Side-chain swaps in an antibody Fv against a DUF3194 domain-containing protein

Target, the DUF3194 domain-containing protein of Thermogladius calderae: MGLNLDNIKDDDMEEIALRVEEAIRDFIDEKARGLVEADVIVRLEKTTERVNVVIDVRLRGGVTGGALDIDTLLRDSVNVGKRKFEELICKYAKGTT

Starting Fv, numbered sequentially along each chain: VH: EVQLQESGPSLVKPSQTLSLTCSVTGDSIKRGPWSWIRKFPGNKLEYMGYIFLKRDRDYHPSLKSRISITRDTSKNQHYLQLSSVTTEDTATYYCANLRRGYWGEGTLVTVSA VL: DIVLTQSPATLSVTPGDSVSLSCRASQSVGHTLHWYQQKSHESPRLLIKYASNRLSGIPSRFSGSGSGTDFTLSINSVETEDFGMYFCQQKDEYSYTFGGGTKLEIK

Predicted starting complex, target first:
Amino acid sequence: MGLNLDNIKDDDMEEIALRVEEAIRDFIDEKARGLVEADVIVRLEKTTERVNVVIDVRLRGGVTGGALDIDTLLRDSVNVGKRKFEELICKYAKGTT
Amino acid sequence: EVQLQESGPSLVKPSQTLSLTCSVTGDSIKRGPWSWIRKFPGNKLEYMGYIFLKRDRDYHPSLKSRISITRDTSKNQHYLQLSSVTTEDTATYYCANLRRGYWGEGTLVTVSA
Amino acid sequence: DIVLTQSPATLSVTPGDSVSLSCRASQSVGHTLHWYQQKSHESPRLLIKYASNRLSGIPSRFSGSGSGTDFTLSINSVETEDFGMYFCQQKDEYSYTFGGGTKLEIK
């Protein structure tokens, strides 16, 4: 296994949240070709057994119509965030190598 | 308004380590990524690498053996170190946040005996 | 690694001419290709994002097109302030690749 949640400190949690937020923003920026901005909130919560993530993504401005599928974009962006979160948690829980 | 300023020596001897500082004002360096780019005398641009988190950094493959990018969040600075320099490392060095479009003014570093 | 090949290396023109600069990627990058201008003794300036999205403040004579592997920056009626270097740029997360550049110079 090699995963130890005690290796994840409070300042690590803040950094992971910032990195997850940027991954979500980068995904939205690329998919919308820079035409859409988003409000992204990422919050991490650590318990004795796990780290939880809460992701809230909202698009700014009056994005309407066209070829952009808003519901799919939002769903995919949250999934991108979850995948990045899981990657980072695993990396930090194993410690620095 | 966000400003980036490079500082460090303008002349470095071959085999030494080039060390540069990027000082950032108007934004926190916790909001990465922060990168170094250099422009060679022939007007070629080379992306050198970035740092975002203490465990989230990467470098151009050709430089990995001799480059280090670090940061100090308390000083709001990030740093470039390039070891074992040769005259081929003579270039104008820029710090940047390419995602947000911030560039420093650049600093010319000459590597000469 | 993605390689960006720009052509021509140098383009000599008279103000008023219209020109096209080419950038070819070694593999598809979709629309994620950006264009920079760099004049002598200045920092690079982003002109176009995502192949065709001109940034605010960039003159309308600049336009971009293309997708996949073939991209073009067009300048309609070149002005004297347009001479300098032009780079295409692609990123993979935070790893950036620049093309070799095209020098636009006065004939």

All structures and binding effects described here, however plausible, are computed rather than measured.

1. Heavy-chain Phe52Trp + Arg99Asp is a poorer predicted binder than the starting design, which remains the incumbent. In CDR-H2, Trp52 rests against target Arg19 and Glu22, as Phe52 does. In CDR-H3, Asp99 replaces salt bridges to target Glu22 and Asp26 with a negative charge beside Asp26, making repulsion the likelier cause.

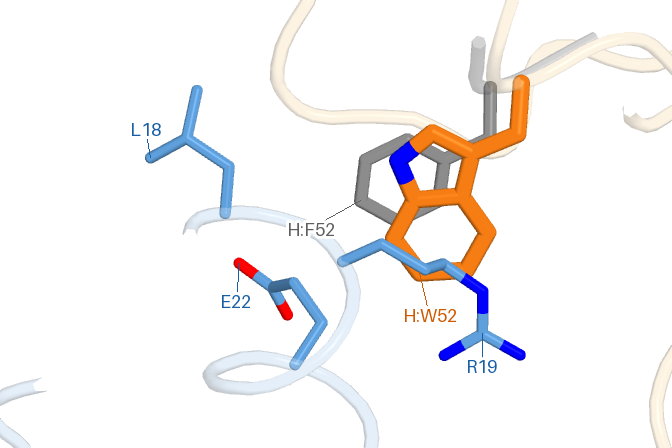
Heavy-chain Phe52Trp near target Leu18, Arg19 and Glu22, with the old side chain gray, the new one orange and target residues blue. Each close-up shows one of several predicted models, with close polar atoms joined by dashes; the description keeps to bonds found in a majority of the models.

2. With heavy-chain Arg99Leu + light-chain Lys91Asn, computed binding goes down. Leu99 still touches target Asp26 but cannot form salt bridges, and Asn91 in CDR-L3 loses the lysine's bridge to the same aspartate. Heavy-chain Lys54 gains a bridge to target Asp11, which apparently cannot offset neutralizing both positions.

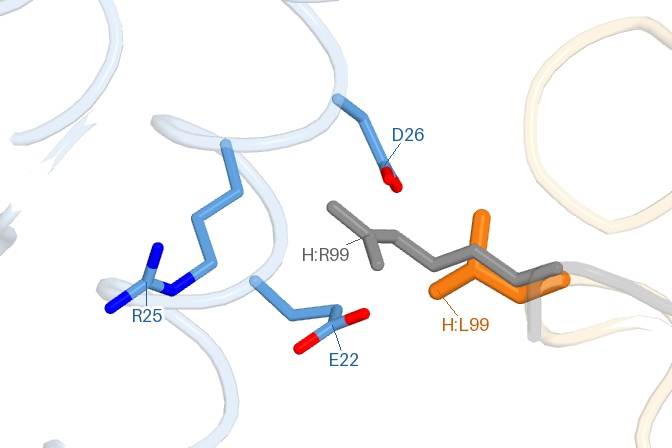
Heavy-chain Arg99Leu near target Glu22, Arg25 and Asp26.

3. Light-chain Lys91Tyr + Tyr94Arg is computed to be unfavorable. Neither new CDR-L3 residue holds a steady contact, so target Asp26 loses the Lys91 salt bridge and the Tyr94 hydrogen bond, and target Arg19 loses the ring against it. Moving the positive charge along the loop does not restore the pairing.

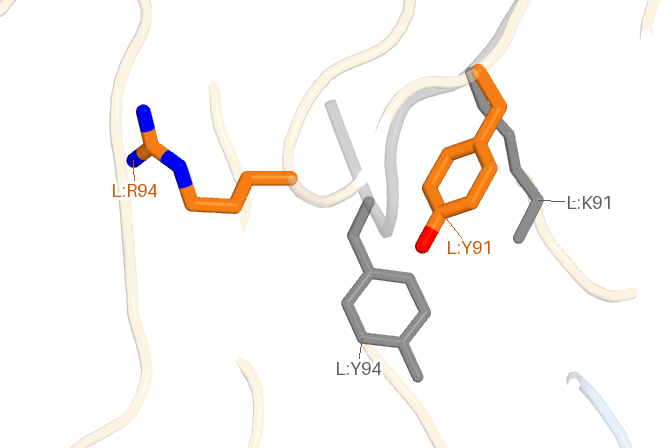
Light-chain Lys91Tyr + Tyr94Arg, with the old binder overlaid on the new pose and no target residue near enough to draw.

4. Heavy-chain Arg55His + light-chain Tyr50Arg sends computed binding sharply down. In the incumbent, Arg55 lies against target Tyr92 and Thr96, while Tyr50 in CDR-L2 hydrogen-bonds to target Asp29 and covers Asp29, Glu30, Arg33 and Gly34. The variant cannot be placed reliably, so its contacts offer no explanation.

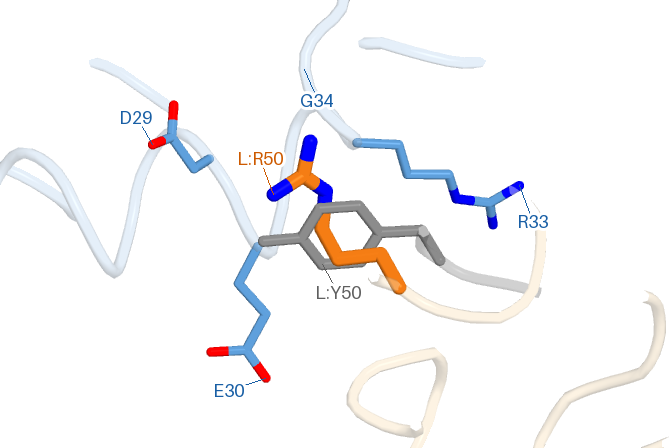
Light-chain Tyr50Arg near target Asp29, Glu30, Arg33 and Gly34.

5. Heavy-chain Pro33Arg + light-chain Ser95Thr is computed to be favorable and becomes the incumbent. Where the CDR-H1 proline has no steady contact, arginine reaches the acidic helix face and forms salt bridges with target Glu22 and Asp26. Neither Ser95 nor Thr95 engages the target, so the arginine is the probable contributor, although it is not tested alone. Heavy-chain Leu53 and light-chain Asn53 add packing on target Leu18 and Leu35, respectively, while bridges to target Asp12 and Glu15 lapse.

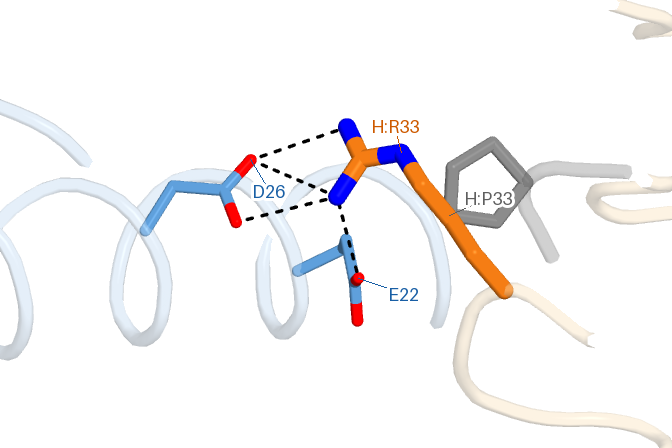
Heavy-chain Pro33Arg near target Glu22 and Asp26.

6. Heavy-chain Phe52Gln + light-chain Asn53Trp is a much poorer predicted binder than the new incumbent. Gln52 only grazes the helix where the ring sat against target Arg19 and Glu22. Trp53 in CDR-L2 covers target Asp29, Arg33 and Gly34 but gives up the hydrogen bond to the Arg33 backbone. The Fv shifts, losing bridges to target Glu14 and Asp26.

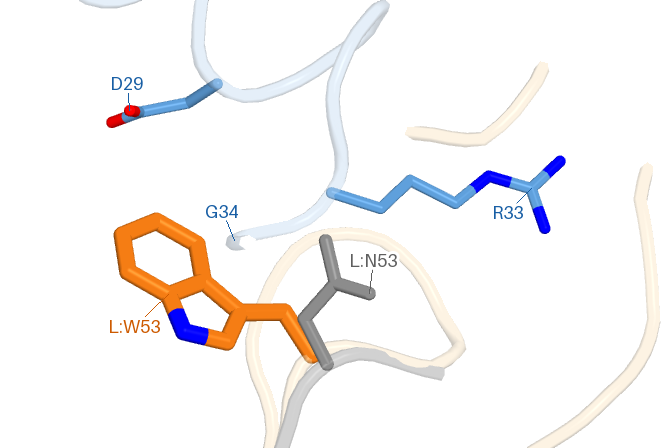
Light-chain Asn53Trp near target Asp29, Arg33 and Gly34, with the old binder overlaid on the new pose.

7. Computed binding goes down with heavy-chain Arg33Tyr + light-chain His31Phe. Tyr33 keeps touching target Glu22 without the salt bridges, and Phe31 in CDR-L1 stays against target Arg33 without the histidine's hydrogen bond. Packing alone seems an inadequate substitute for these polar contacts.

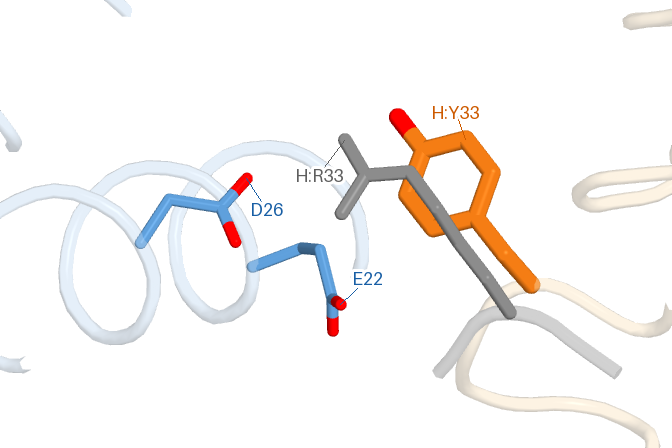
Heavy-chain Arg33Tyr near target Glu22 and Asp26.

8. Heavy-chain Phe52Ser + light-chain Asn53Arg is computed to be strongly unfavorable. The small serine hydrogen-bonds to target Glu15 but abandons Arg19 and Glu22, and Arg53 bonds to the backbone of target Gly34 instead of Arg33. As in round 6, which alters the same positions, the Fv moves, suggesting that one or both original residues help seat it.

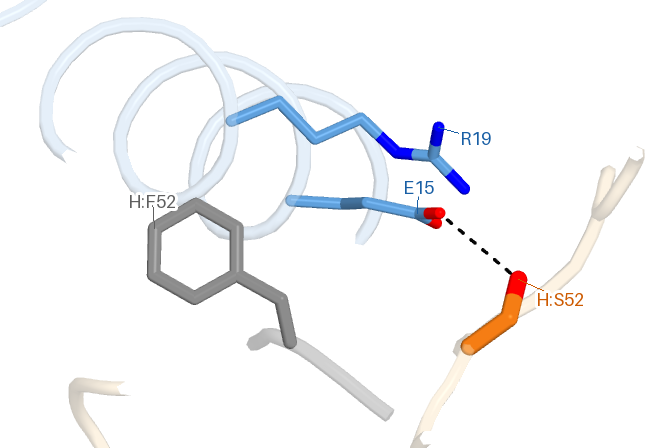
Heavy-chain Phe52Ser near target Glu15 and Arg19, with the old binder overlaid on the new pose.

9. For heavy-chain Arg31Ser + Leu53Arg, computed binding goes down steeply. The swaps remove Arg31 of CDR-H1, which touches target Leu18 and pairs with Glu21, and Leu53 of CDR-H2, which lies across target Glu15, Leu18 and Arg19. Uncovering Leu18 could be costly, but no dependable pose emerges to support that inference.

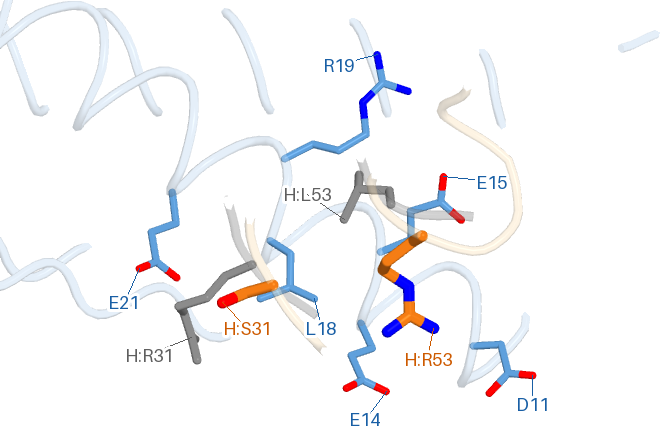
Heavy-chain Arg31Ser + Leu53Arg near target Asp11, Glu14, Glu15, Leu18, Arg19 and Glu21.

10. Heavy-chain Leu53Phe + light-chain Asn53Phe gives a far poorer predicted binder. The heavy-chain ring leaves target Arg19 for Glu14. The light-chain ring touches target Arg33 and Leu35 but cannot hydrogen-bond to the loop backbone. Light-chain Lys49 and Tyr50 also lose their polar contacts with target Asp29, so the added bulk may disturb its neighbors.

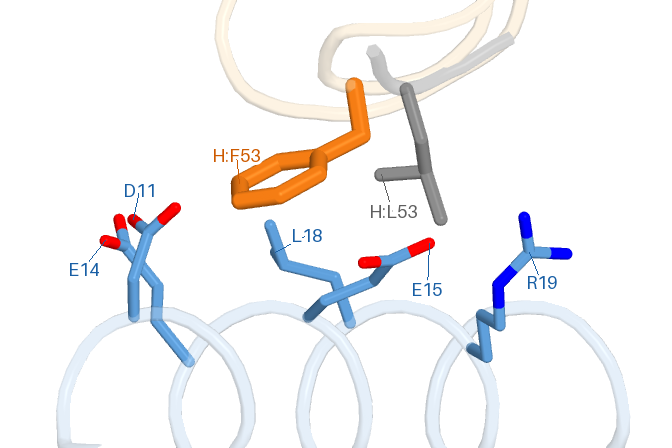
Heavy-chain Leu53Phe near target Asp11, Glu14, Glu15, Leu18 and Arg19.

11. Heavy-chain Gly32His + Phe52Tyr leaves computed binding essentially unchanged, and the incumbent stays. His32 finds no steady partner. Tyr52 preserves the ring's packing on target Arg19 and Glu22 and adds a hydrogen bond to the Leu18 backbone. That gain may be balanced by lost bridges from heavy-chain Arg33 to target Asp26 and from heavy-chain Arg99 to target Glu22.

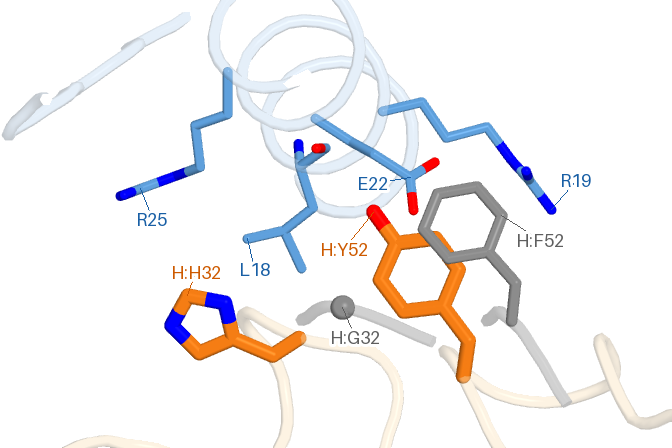
Heavy-chain Gly32His + Phe52Tyr near target Leu18, Arg19, Glu22 and Arg25.

12. Heavy-chain Lys30Arg + Phe52Leu is computed to be very unfavorable. Arg30 keeps the CDR-H1 salt bridge to target Glu14, and Leu52 touches target Leu18, Arg19 and Glu22, so the direct contacts do not explain the drop. Elsewhere, heavy-chain Leu53 leaves target Arg19, and light-chain Lys49 and Tyr50 again lose their bonds to target Asp29.

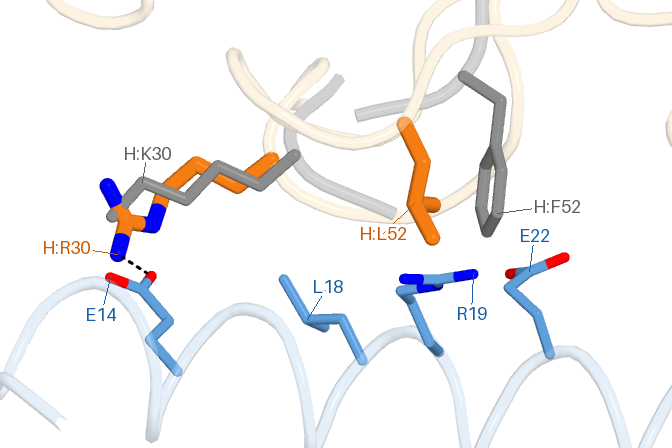
Heavy-chain Lys30Arg + Phe52Leu near target Glu14, Leu18, Arg19 and Glu22.

13. With heavy-chain Arg31His + light-chain Tyr50Met, computed binding goes far down. His31 stays on target Leu18 but offers Glu21 a hydrogen bond in place of a salt bridge. Met50 retains only target Arg33 from the tyrosine's broad footprint, suggesting that a flexible chain covers the helix end less well than a flat ring.

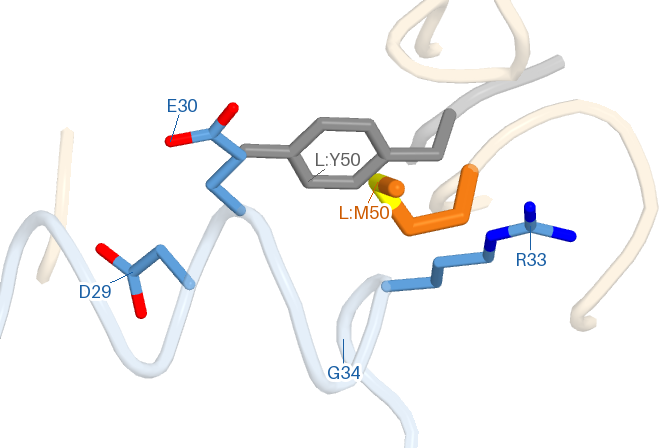
Light-chain Tyr50Met near target Asp29, Glu30, Arg33 and Gly34.

14. Heavy-chain Leu53Phe + light-chain Tyr50Phe is a poorer predicted binder, by less than in rounds 10 and 13. Phe50 keeps the tyrosine's packing but lacks the hydroxyl that bonds to target Asp29. Phe53 touches target Glu14 and Glu15 while leaving Leu18 and Arg19. Either loss could account for the result.

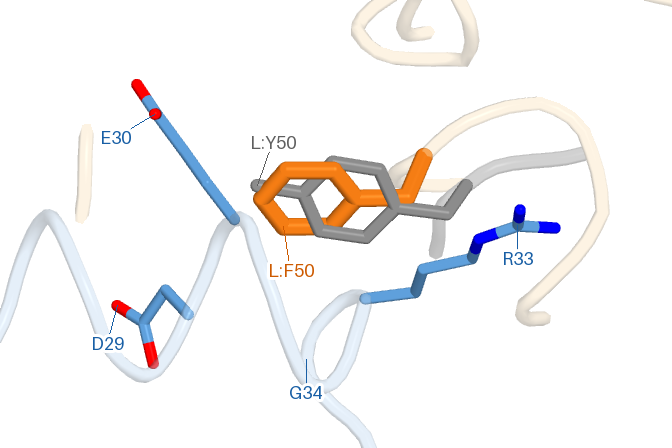
Light-chain Tyr50Phe near target Asp29, Glu30, Arg33 and Gly34.

15. With heavy-chain Gly32Trp + light-chain Thr32Arg, computed binding goes up, and both swaps are kept. Whereas the glycine only brushes target Glu22, Trp32 lies against target Arg25, a partner well suited to an aromatic face. In CDR-L1, Arg32 reaches target Glu30 for a salt bridge the threonine cannot make. Together these seem to outweigh the same lost bridges as in round 11, and the approach of heavy-chain Arg31 and Arg33 to target Arg25 and Arg19, respectively.

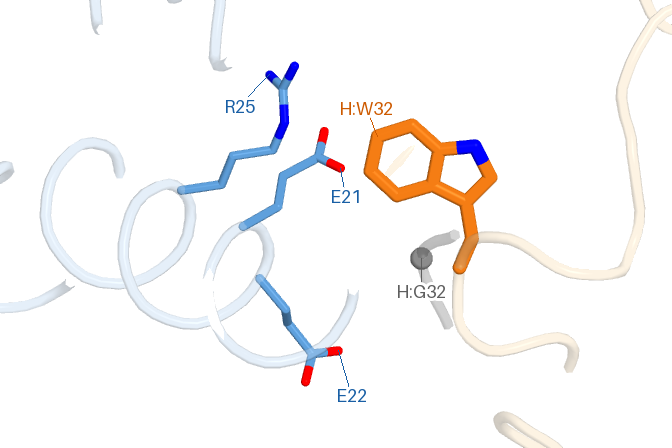
Heavy-chain Gly32Trp near target Glu21, Glu22 and Arg25.

The best design carries heavy-chain Gly32Trp + Pro33Arg and light-chain Thr32Arg + Ser95Thr. It has a confidently modelled interface and is a far better predicted binder than the start.

Final Fv: VH: EVQLQESGPSLVKPSQTLSLTCSVTGDSIKRWRWSWIRKFPGNKLEYMGYIFLKRDRDYHPSLKSRISITRDTSKNQHYLQLSSVTTEDTATYYCANLRRGYWGEGTLVTVSA VL: DIVLTQSPATLSVTPGDSVSLSCRASQSVGHRLHWYQQKSHESPRLLIKYASNRLSGIPSRFSGSGSGTDFTLSINSVETEDFGMYFCQQKDEYTYTFGGGTKLEIK

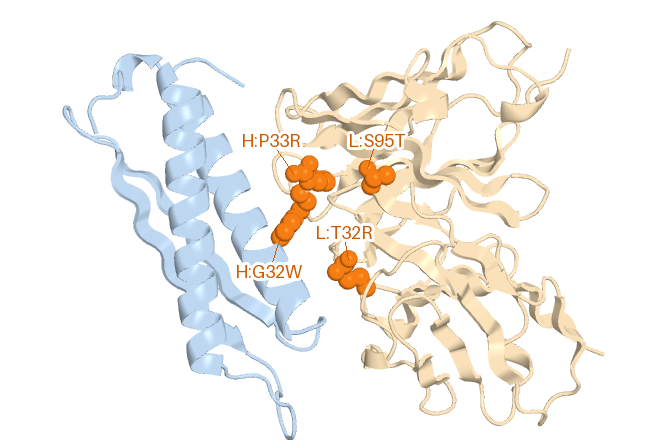
The final complex, with the target pale blue, the binder pale orange and side chains that differ from the start as orange spheres.

Against this target, the predictions favor positive side chains facing the acidic helix: heavy-chain Arg31, Arg33 and Arg99 at target Glu21, Glu22 and Asp26, respectively, heavy-chain Lys54 at target Asp11, and light-chain Arg32 at target Glu30. The target's arginines suit rings: heavy-chain Phe52 or Tyr52 at Arg19, heavy-chain Trp32 at Arg25, and light-chain His31 and Tyr50 at Arg33. Heavy-chain Asp56 also pairs with target Arg19, and heavy-chain Leu53 covers target Leu18. Hydrogen bonds complete the site, from light-chain Tyr50 to target Asp29, light-chain Tyr94 to target Glu22 and Asp26, and light-chain Asn53 to the target loop backbone.

The predictions disfavor negative charge near target Asp26, stripping that residue of its partners, nonaromatic residues at heavy-chain 52, bulkier ones at position 53 of either chain, and any tested replacement of light-chain Tyr50. Because every round pairs swaps, these single-position preferences remain inferences.